The target is an isoprenyl transferase from Bacillaceae, a type of enzyme that transfers isoprenoid groups. The site of interest is mostly helical, with a few loop residues, and mixes aromatic and aliphatic side chains with polar and charged ones.

Target sequence: MENKKLLHLLLSFIEAKKTFPFAQLTNLHYTAFGGKEDEVVHLSGAVELLALSFDILDDLEDLDNFEEPWMKIDSSVALNAATALYTVSLKMADELHSPYKGMIISVFHRLALQAMEGQHADLENRIETEEECTSMIEKKSGSLVALASVSGAMLATGEEQAIVEKYSYQIGLAAQIENDYRDLFHLHKNDLSSQKKSLALLYINREFNEHSKELSRFIAEGKSYEEQYGDAAAFKSKLFQSGVVHYLNVIKQIALQKASTLLAELPLPQHQIELLKSHLIINQSENKRRD

The starting design is an 88-residue minibinder: EPSLPEYIDEKAEEYPEGEGADYVRVLRRLFNALVKVGYKLQESGSEEDLKKFEKLLKLMAKVRAAIENEFDSDDVDLDEIDDYIDSL

A model of the two together, with the target as the first chain:
């Protein structure tokens, strides 16, 4: 690439990252499935750059995470940079020294497009049922977890591990539910105030009790919580009384139990299965406690 | 804000015995029952499982509210909740 200004911008976005969770998923699965070569570093880098491109696009589309460097510049420049990162990720995958390169590239295309389908459904904001919402989340978030995990396993074995893909959807679903849960308590800006059709809003709009009925009306009216409830403690009490907090916790646990059951079916030694569970089930909570 | 499992564990440490311990025990039973029924509901899609899931959510909200009000609630009958869970 001859344009050094674009290169420096891309490097600045990479350098701003504190963690590389998708690269870690790729490395974890490569190692767990018996991989021992350094080529996984190249693949892991490609996966992380692809994920970064989607993070930038998501922030621009959602008008969120304004502290990130790509949100502090002209949005058209950030959009072009995300497109460049996406292109670089595919170029890196195409440069792999592996007899399985063609299959890995096929996984990248399929699961990246599936993630884009999920993002499209999310942006349309027309989801009406829990099933539609969980399907959208599995595609939007779970497809990238699956891309990282399946490609790592494929680099090691040359096989597309269907079980890895299946539990990756559940891991991505659990992670998104955790984000939605924490979002409920961001009192100044959250999914409820924007009337985003999330699992939380869908649950509240079922109006199972007097508190959810009240919350449903409050959200539709677009009032601030101070105007309706007086203070943060009163609003939080309504969230708990509606049951929405409990609903999200339960749905997250169901996803994690499904992932755990699927992990137990892997054709790997029990030690490797327990290692995967430790990183995927337990560490997912810890990964959500970033600054 | 702690997750619900974290909240339950914290309250179990806060109330190791007595009335508080009974409420925490029932809250944990409700959480476990919700996960089990929710899993079954996702497979069956049945109206019966949906009604069970919804009732358990309402009971969980009530029990948690009672814990936050230091067990001062006329809306909660722990024995009745235990019996309902047993019937599932």
């Amino acid at each position: 690439m001859e344009n050094k200004k674009l290169l420096h911008l891309l490097l600045s976005f990479i350098e701003a990252k504190k963690t590389f969770p998708f690269a870690q998923l790729t490395n974890l699965h490569y190692t767990a499935f018996g991989g021992k070569e350094d080529e996984v570093v190249h693949l892991s880098g490609a996966v992380e750059l692809l994920a970064l491109s989607f993070d930038i696009l998501d922030d621009l589309e959602d008008l969120d995470n304004f502290e990130e460097p790509w949100m502090k510049i002209d949005s058209s420049v950030a959009l072009n940079a995300a497109t460049a990162l996406y292109t670089v990720s595919l170029k890196m995958a195409d440069e792999l020294h592996s007899p399985y390169k063609g299959m890995i590239i096929s996984v990248f295309h399929r699961l990246a497009l599936q993630a884009m389908e999920g993002q499209h459904a999310d942006l349309e904001n027309r989801i009406e049922t829990e099933e539609e919402c969980t399907s959208m989340i599995e595609k939007k978030s779970g497809s990238l977890v699956a891309l990282a995990s399946v490609s790592g396993a494929m680099l090691a074995t040359g096989e597309e591990q269907a079980i890895v893909e299946k539990y990756s959807y559940q891991i991505g679903l659990a992670a998104q539910i955790e984000n939605d849960y924490r979002d409920l308590f961001h009192l100044h800006k959250n999914d409820l105030s924007s009337q985003k059709k999330s699992l939380a809003l869908l649950y509240i709009n079922r109006e199972f009790n007097e508190h959810s009925k009240e919350l449903s009306r409050f959200i539709a009216e677009g009032k601030s919580y101070e105007e309706q409830y007086g203070d943060a403690a009163a609003f939080k009490s309504k969230l708990f009384q509606s049951g929405v907090v409990h609903y999200l916790n339960v749905i997250k646990q169901i996803a994690l139990q499904k992932a755990s059951t699927l992990l137990a079916e892997l054709p790997l030694p029990q030690h490797q299965i327990e290692l995967l569970k430790s990183h995927l089930i337990i560490n997912q909570s810890e990964n959500k406690r970033r600054d | 804000e702690p997750s619900l499992p974290e909240y339950i564990d914290e309250k179990a440490e806060e109330y190791p015995e007595g009335e508080g311990a009974d409420y925490v025990r029932v809250l944990r039973r409700l959480f476990n029952a919700l996960v089990k029924v929710g899993y079954k509901l996702q497979e069956s899609g049945s109206e019966e499982d949906l009604k069970k899931f919804e009732k358990l959510l309402k009971l969980m909200a009530k029990v948690r509210a009672a814990i936050e009000n230091e067990f001062d609630s006329d809306d909660v009958d722990l024995d009745e909740i235990d019996d309902y869970i047993d019937s599932l």

All structures and binding effects described here are computed predictions, and none has been measured.

## E1D

Would you keep the E1D variant or drop it? Drop it; predicted binding suffers. The swap shortens the acidic side chain at the tip of the binder's opening loop. Neither version can be placed reliably on the target, so contacts cannot explain the loss.

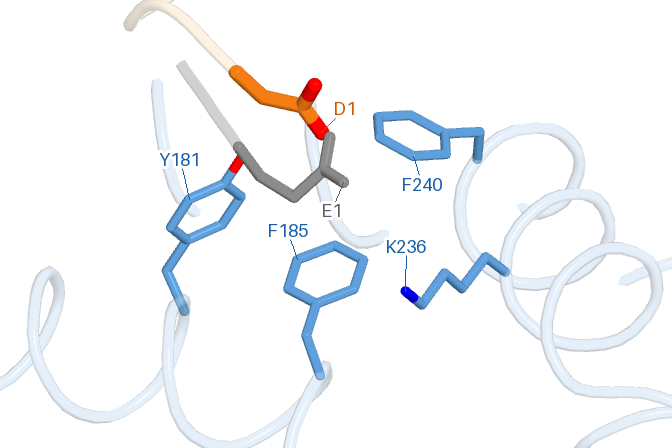
E1D, with the old side chain in gray, the new one in orange, and target residues Y181, F185, K236 and F240 in blue. In every panel, a dashed line is a polar contact in that particular model; some don't hold up in repeat predictions, and the text doesn't count them.

## A65E

Does A65E disrupt the starting design's association with the target? No, modelled association is strongly promoted. With alanine at this helix 3 position, the binder has no dependable placement; with glutamate, it settles on the target and hydrogen-bonds to Q241 there. The longer, polar side chain may supply an anchor that a methyl group cannot. This variant becomes the current lead.

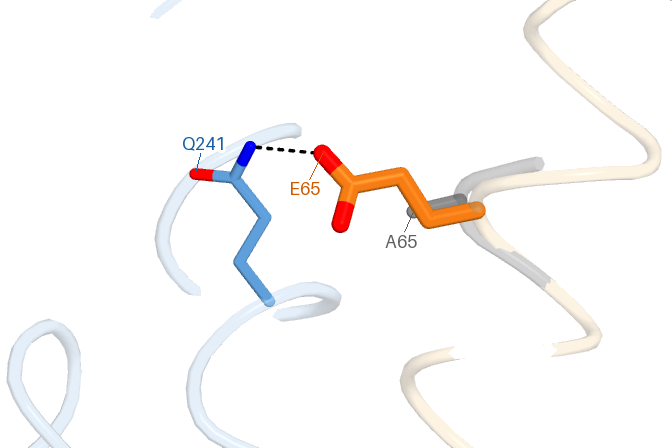
A65E beside target Q241.

## L4N

Does L4N make the current lead stickier to the target? No, it is predicted to be far less sticky. L4, in helix 1, rests against target H246 and N249, and its backbone hydrogen-bonds to the latter. With asparagine, the binder's position becomes uncertain. That backbone bond remains possible in principle, so the loss of leucine's nonpolar surface is the likelier cause.

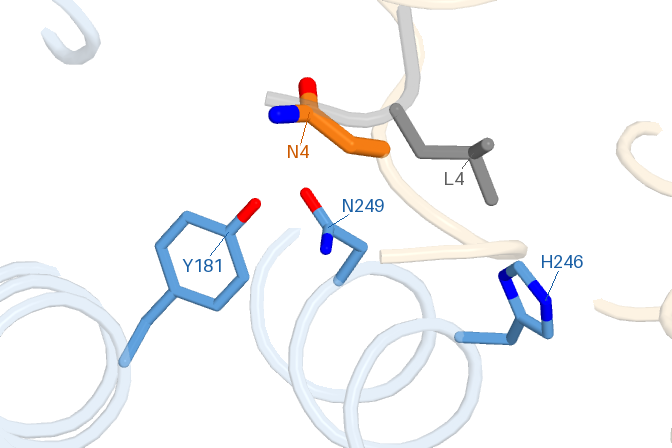
L4N laid onto the earlier design's pose, with target Y181, H246 and N249.

## F31L

Is F31L a swap to keep? No, drop it; computed binding suffers badly. F31 lies against target V250 and Q253 from helix 2, whereas the leucine variant has no trustworthy docked arrangement. Leucine is also hydrophobic, which suggests that the ring's size or shape matters.

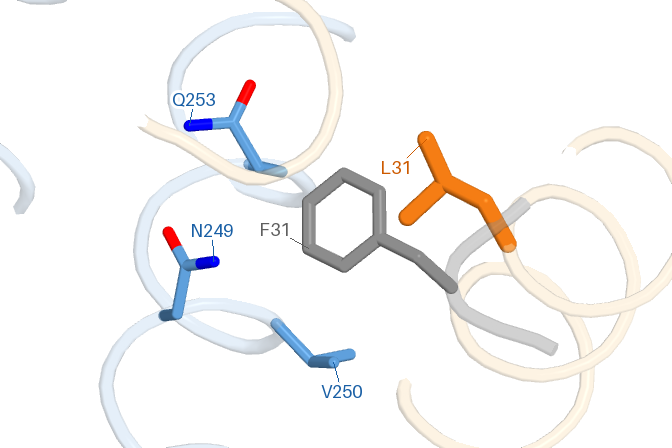
F31L with target N249, V250 and Q253.

## F31M

Does F31M disrupt association? Yes, severely, according to the prediction. Methionine offers a flexible chain in place of the ring that meets target V250 and Q253, and the binder again lacks a clear placement. Both replacements point to a need for a broad, rigid side chain here.

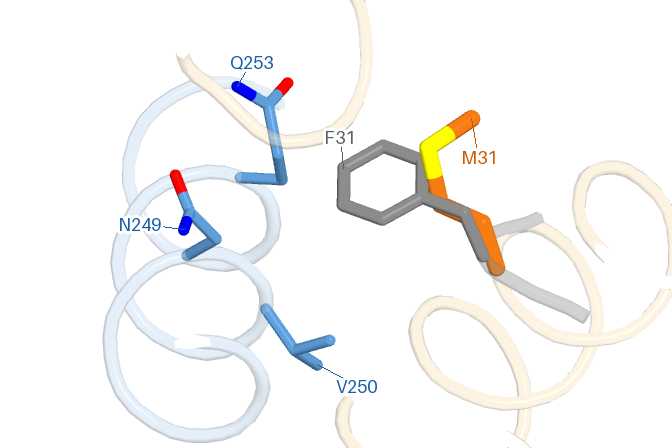
F31M with target N249, V250 and Q253.

## P2V

Is the binder stickier with P2V? No, it is expected to be much less sticky. P2, in the opening loop, hydrogen-bonds through its backbone to target Y181; with valine, no reliable complex emerges. Proline restricts backbone rotation and may hold the loop in a shape that suits this bond.

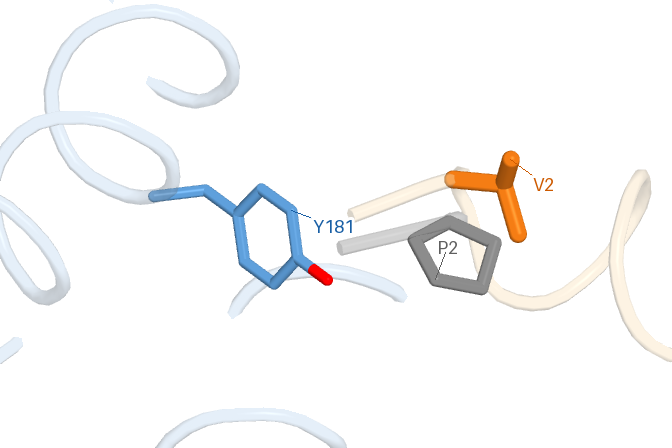
P2V near target Y181.

## R64H

Would you keep R64H or drop it? Keep it; predicted binding improves greatly. Arginine at this helix 3 position touches target F240 and H246. Histidine retains both contacts and adds a hydrogen bond to H246, probably because its compact ring puts a nitrogen at a suitable distance. The current lead now carries R64H/A65E.

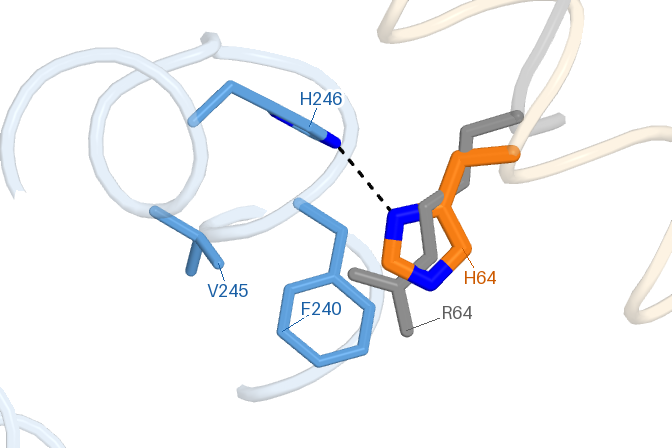
R64H among target F240, V245 and H246.

## E54W

Does E54W disrupt the binder's hold on the target? Yes, modelled association weakens. E54, in helix 3, leans on target F208. Tryptophan also reaches target Y203, R206 and Y247, but binder L57 loses its contact with F208. The large ring may crowd its neighbor, and the swap removes a negative charge near target R206.

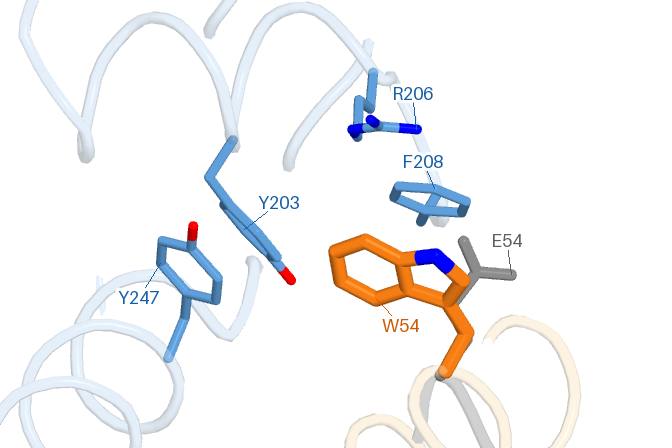
E54W with target Y203, R206, F208 and Y247.

## L57Y

Does L57Y make the binder stickier? No, far less sticky in the prediction. L57, in helix 3, nestles among target Y203, F208 and H246. Tyrosine hydrogen-bonds to target Y203 and the G243 backbone, and touches G243 and H246. Meanwhile, binder Y39, F53 and K58 lose their packing against target I254, Y247 and F208, respectively. Making room for the ring seems to cost more than the new bonds repay.

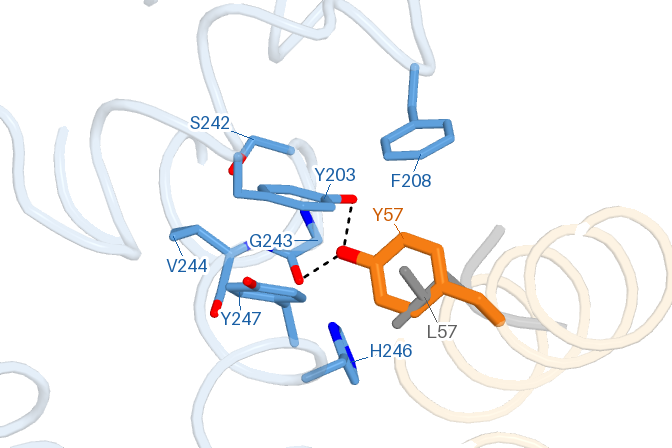
L57Y with target residues including Y203, F208, G243, H246 and Y247.

## M60W

Should M60W stay or go? It should go; computed binding falls sharply. Both side chains reach target H246 from helix 3, but with tryptophan the binder shifts. Its E1 loses a salt bridge to target K236, its F31 parts from target V250, and its Q42 loses a hydrogen bond to target K258. The extra bulk probably pushes the partners out of alignment.

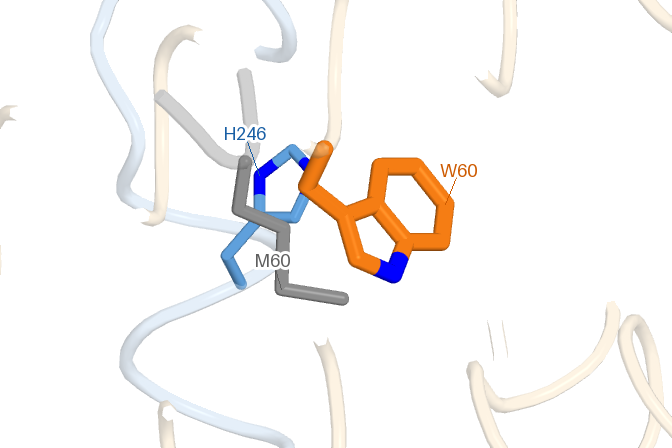
M60W beside target H246.

## E54F

Is association disrupted by E54F? Yes, the predicted disruption is large. Phenylalanine keeps glutamate's contact with target F208 and adds Y203 and R206, so packing alone does not explain the result. Both aromatic swaps here remove the acid near target R206, a plausible shared cause.

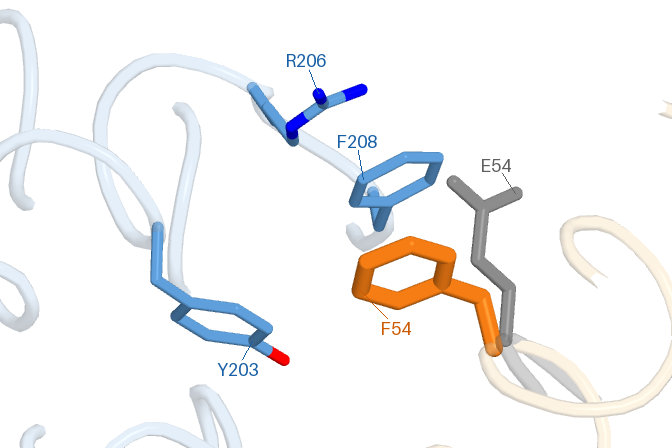
E54F with target Y203, R206 and F208.

## L57F

Does L57F give a stickier binder? No, the modelled binder is much less sticky. Phenylalanine keeps leucine's contacts with target Y203, F208 and H246 and adds G243 and Y247. However, binder F53 loses target Y247, and binder Y39 trades target I254 for Q257. As with tyrosine, a ring here appears to disturb the fit elsewhere.

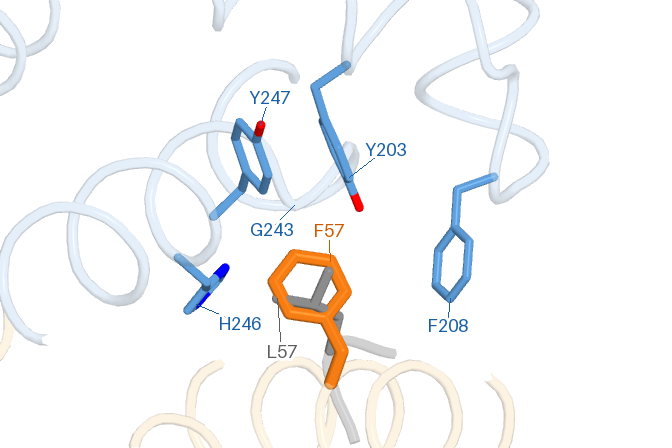
L57F among target Y203, F208, G243, H246 and Y247.

## K58D

Would you keep the K58D variant or drop it? Keep it; predicted binding improves. K58, in helix 3, lies against target F208 and hydrogen-bonds to its backbone. Aspartate bonds instead to N209 in the same target loop, while binder H64 stops packing against target H246. The short acid may suit this loop better, perhaps helped by the positive charge of target R206. K58D joins the current lead.

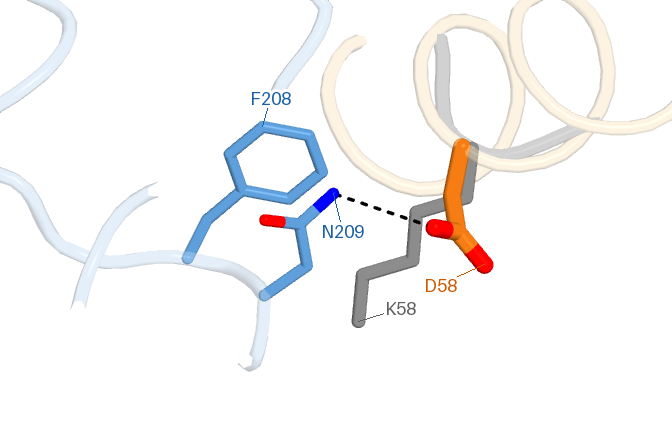
K58D beside target F208 and N209.

## E1Q

Does E1Q disrupt association with the target? No, computed association is essentially unaffected. E1 touches target F185 and forms a salt bridge with target K236. Neutral glutamine keeps the first contact, gives up the bridge and reaches target F240. These changes may offset each other, and the current lead retains E1.

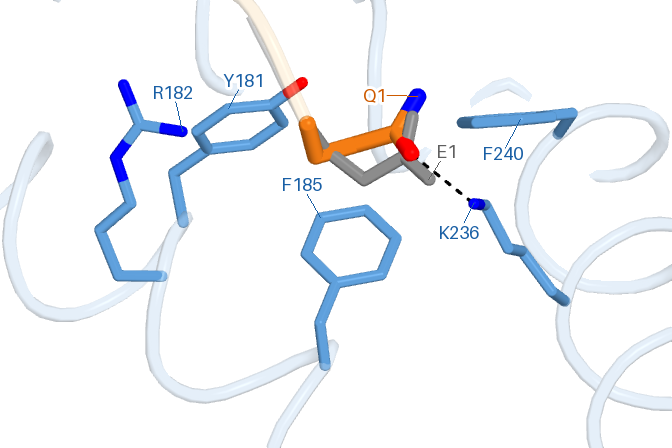
E1Q with target Y181, R182, F185, K236 and F240.

## What does this target want from a binder?

The best design overall is K58D/R64H/A65E, predicted to bind far better than the start: EPSLPEYIDEKAEEYPEGEGADYVRVLRRLFNALVKVGYKLQESGSEEDLKKFEKLLDLMAKVHEAIENEFDSDDVDLDEIDDYIDSL

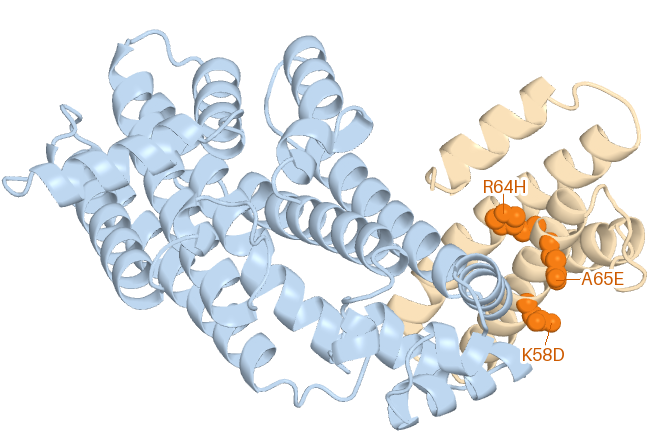
The whole final complex, with the target in pale blue, the binder in pale orange and the K58D/R64H/A65E side chains as orange spheres.

The predictions favor a closely fitted hydrophobic center. On the binder, that means leucine at 4 against target H246 and N249, phenylalanine at 31 against target V250 and Q253, leucine at 57 among the target's aromatic rings, and methionine at 60 beside target H246. Binder L34, V35, Y39 and F53 extend this surface, and Q42 bonds to target K258, though no variant tests these positions.

Around that center, the predictions favor well-placed polar groups: aspartate at 58 for target N209, histidine at 64 for target H246, and glutamate at 65 for target Q241. They also favor proline at 2 and glutamate at 54, which forms a salt bridge with target R206 in the final model. Position 1 accepts glutamate or glutamine, while aspartate fares worse in the starting design.

The swaps to avoid, by these predictions, are those that make position 4 polar, remove the ring at 2 or 31, or put bulky aromatics at 54, 57 or 60. A larger side chain can touch more of this target and still lower predicted binding.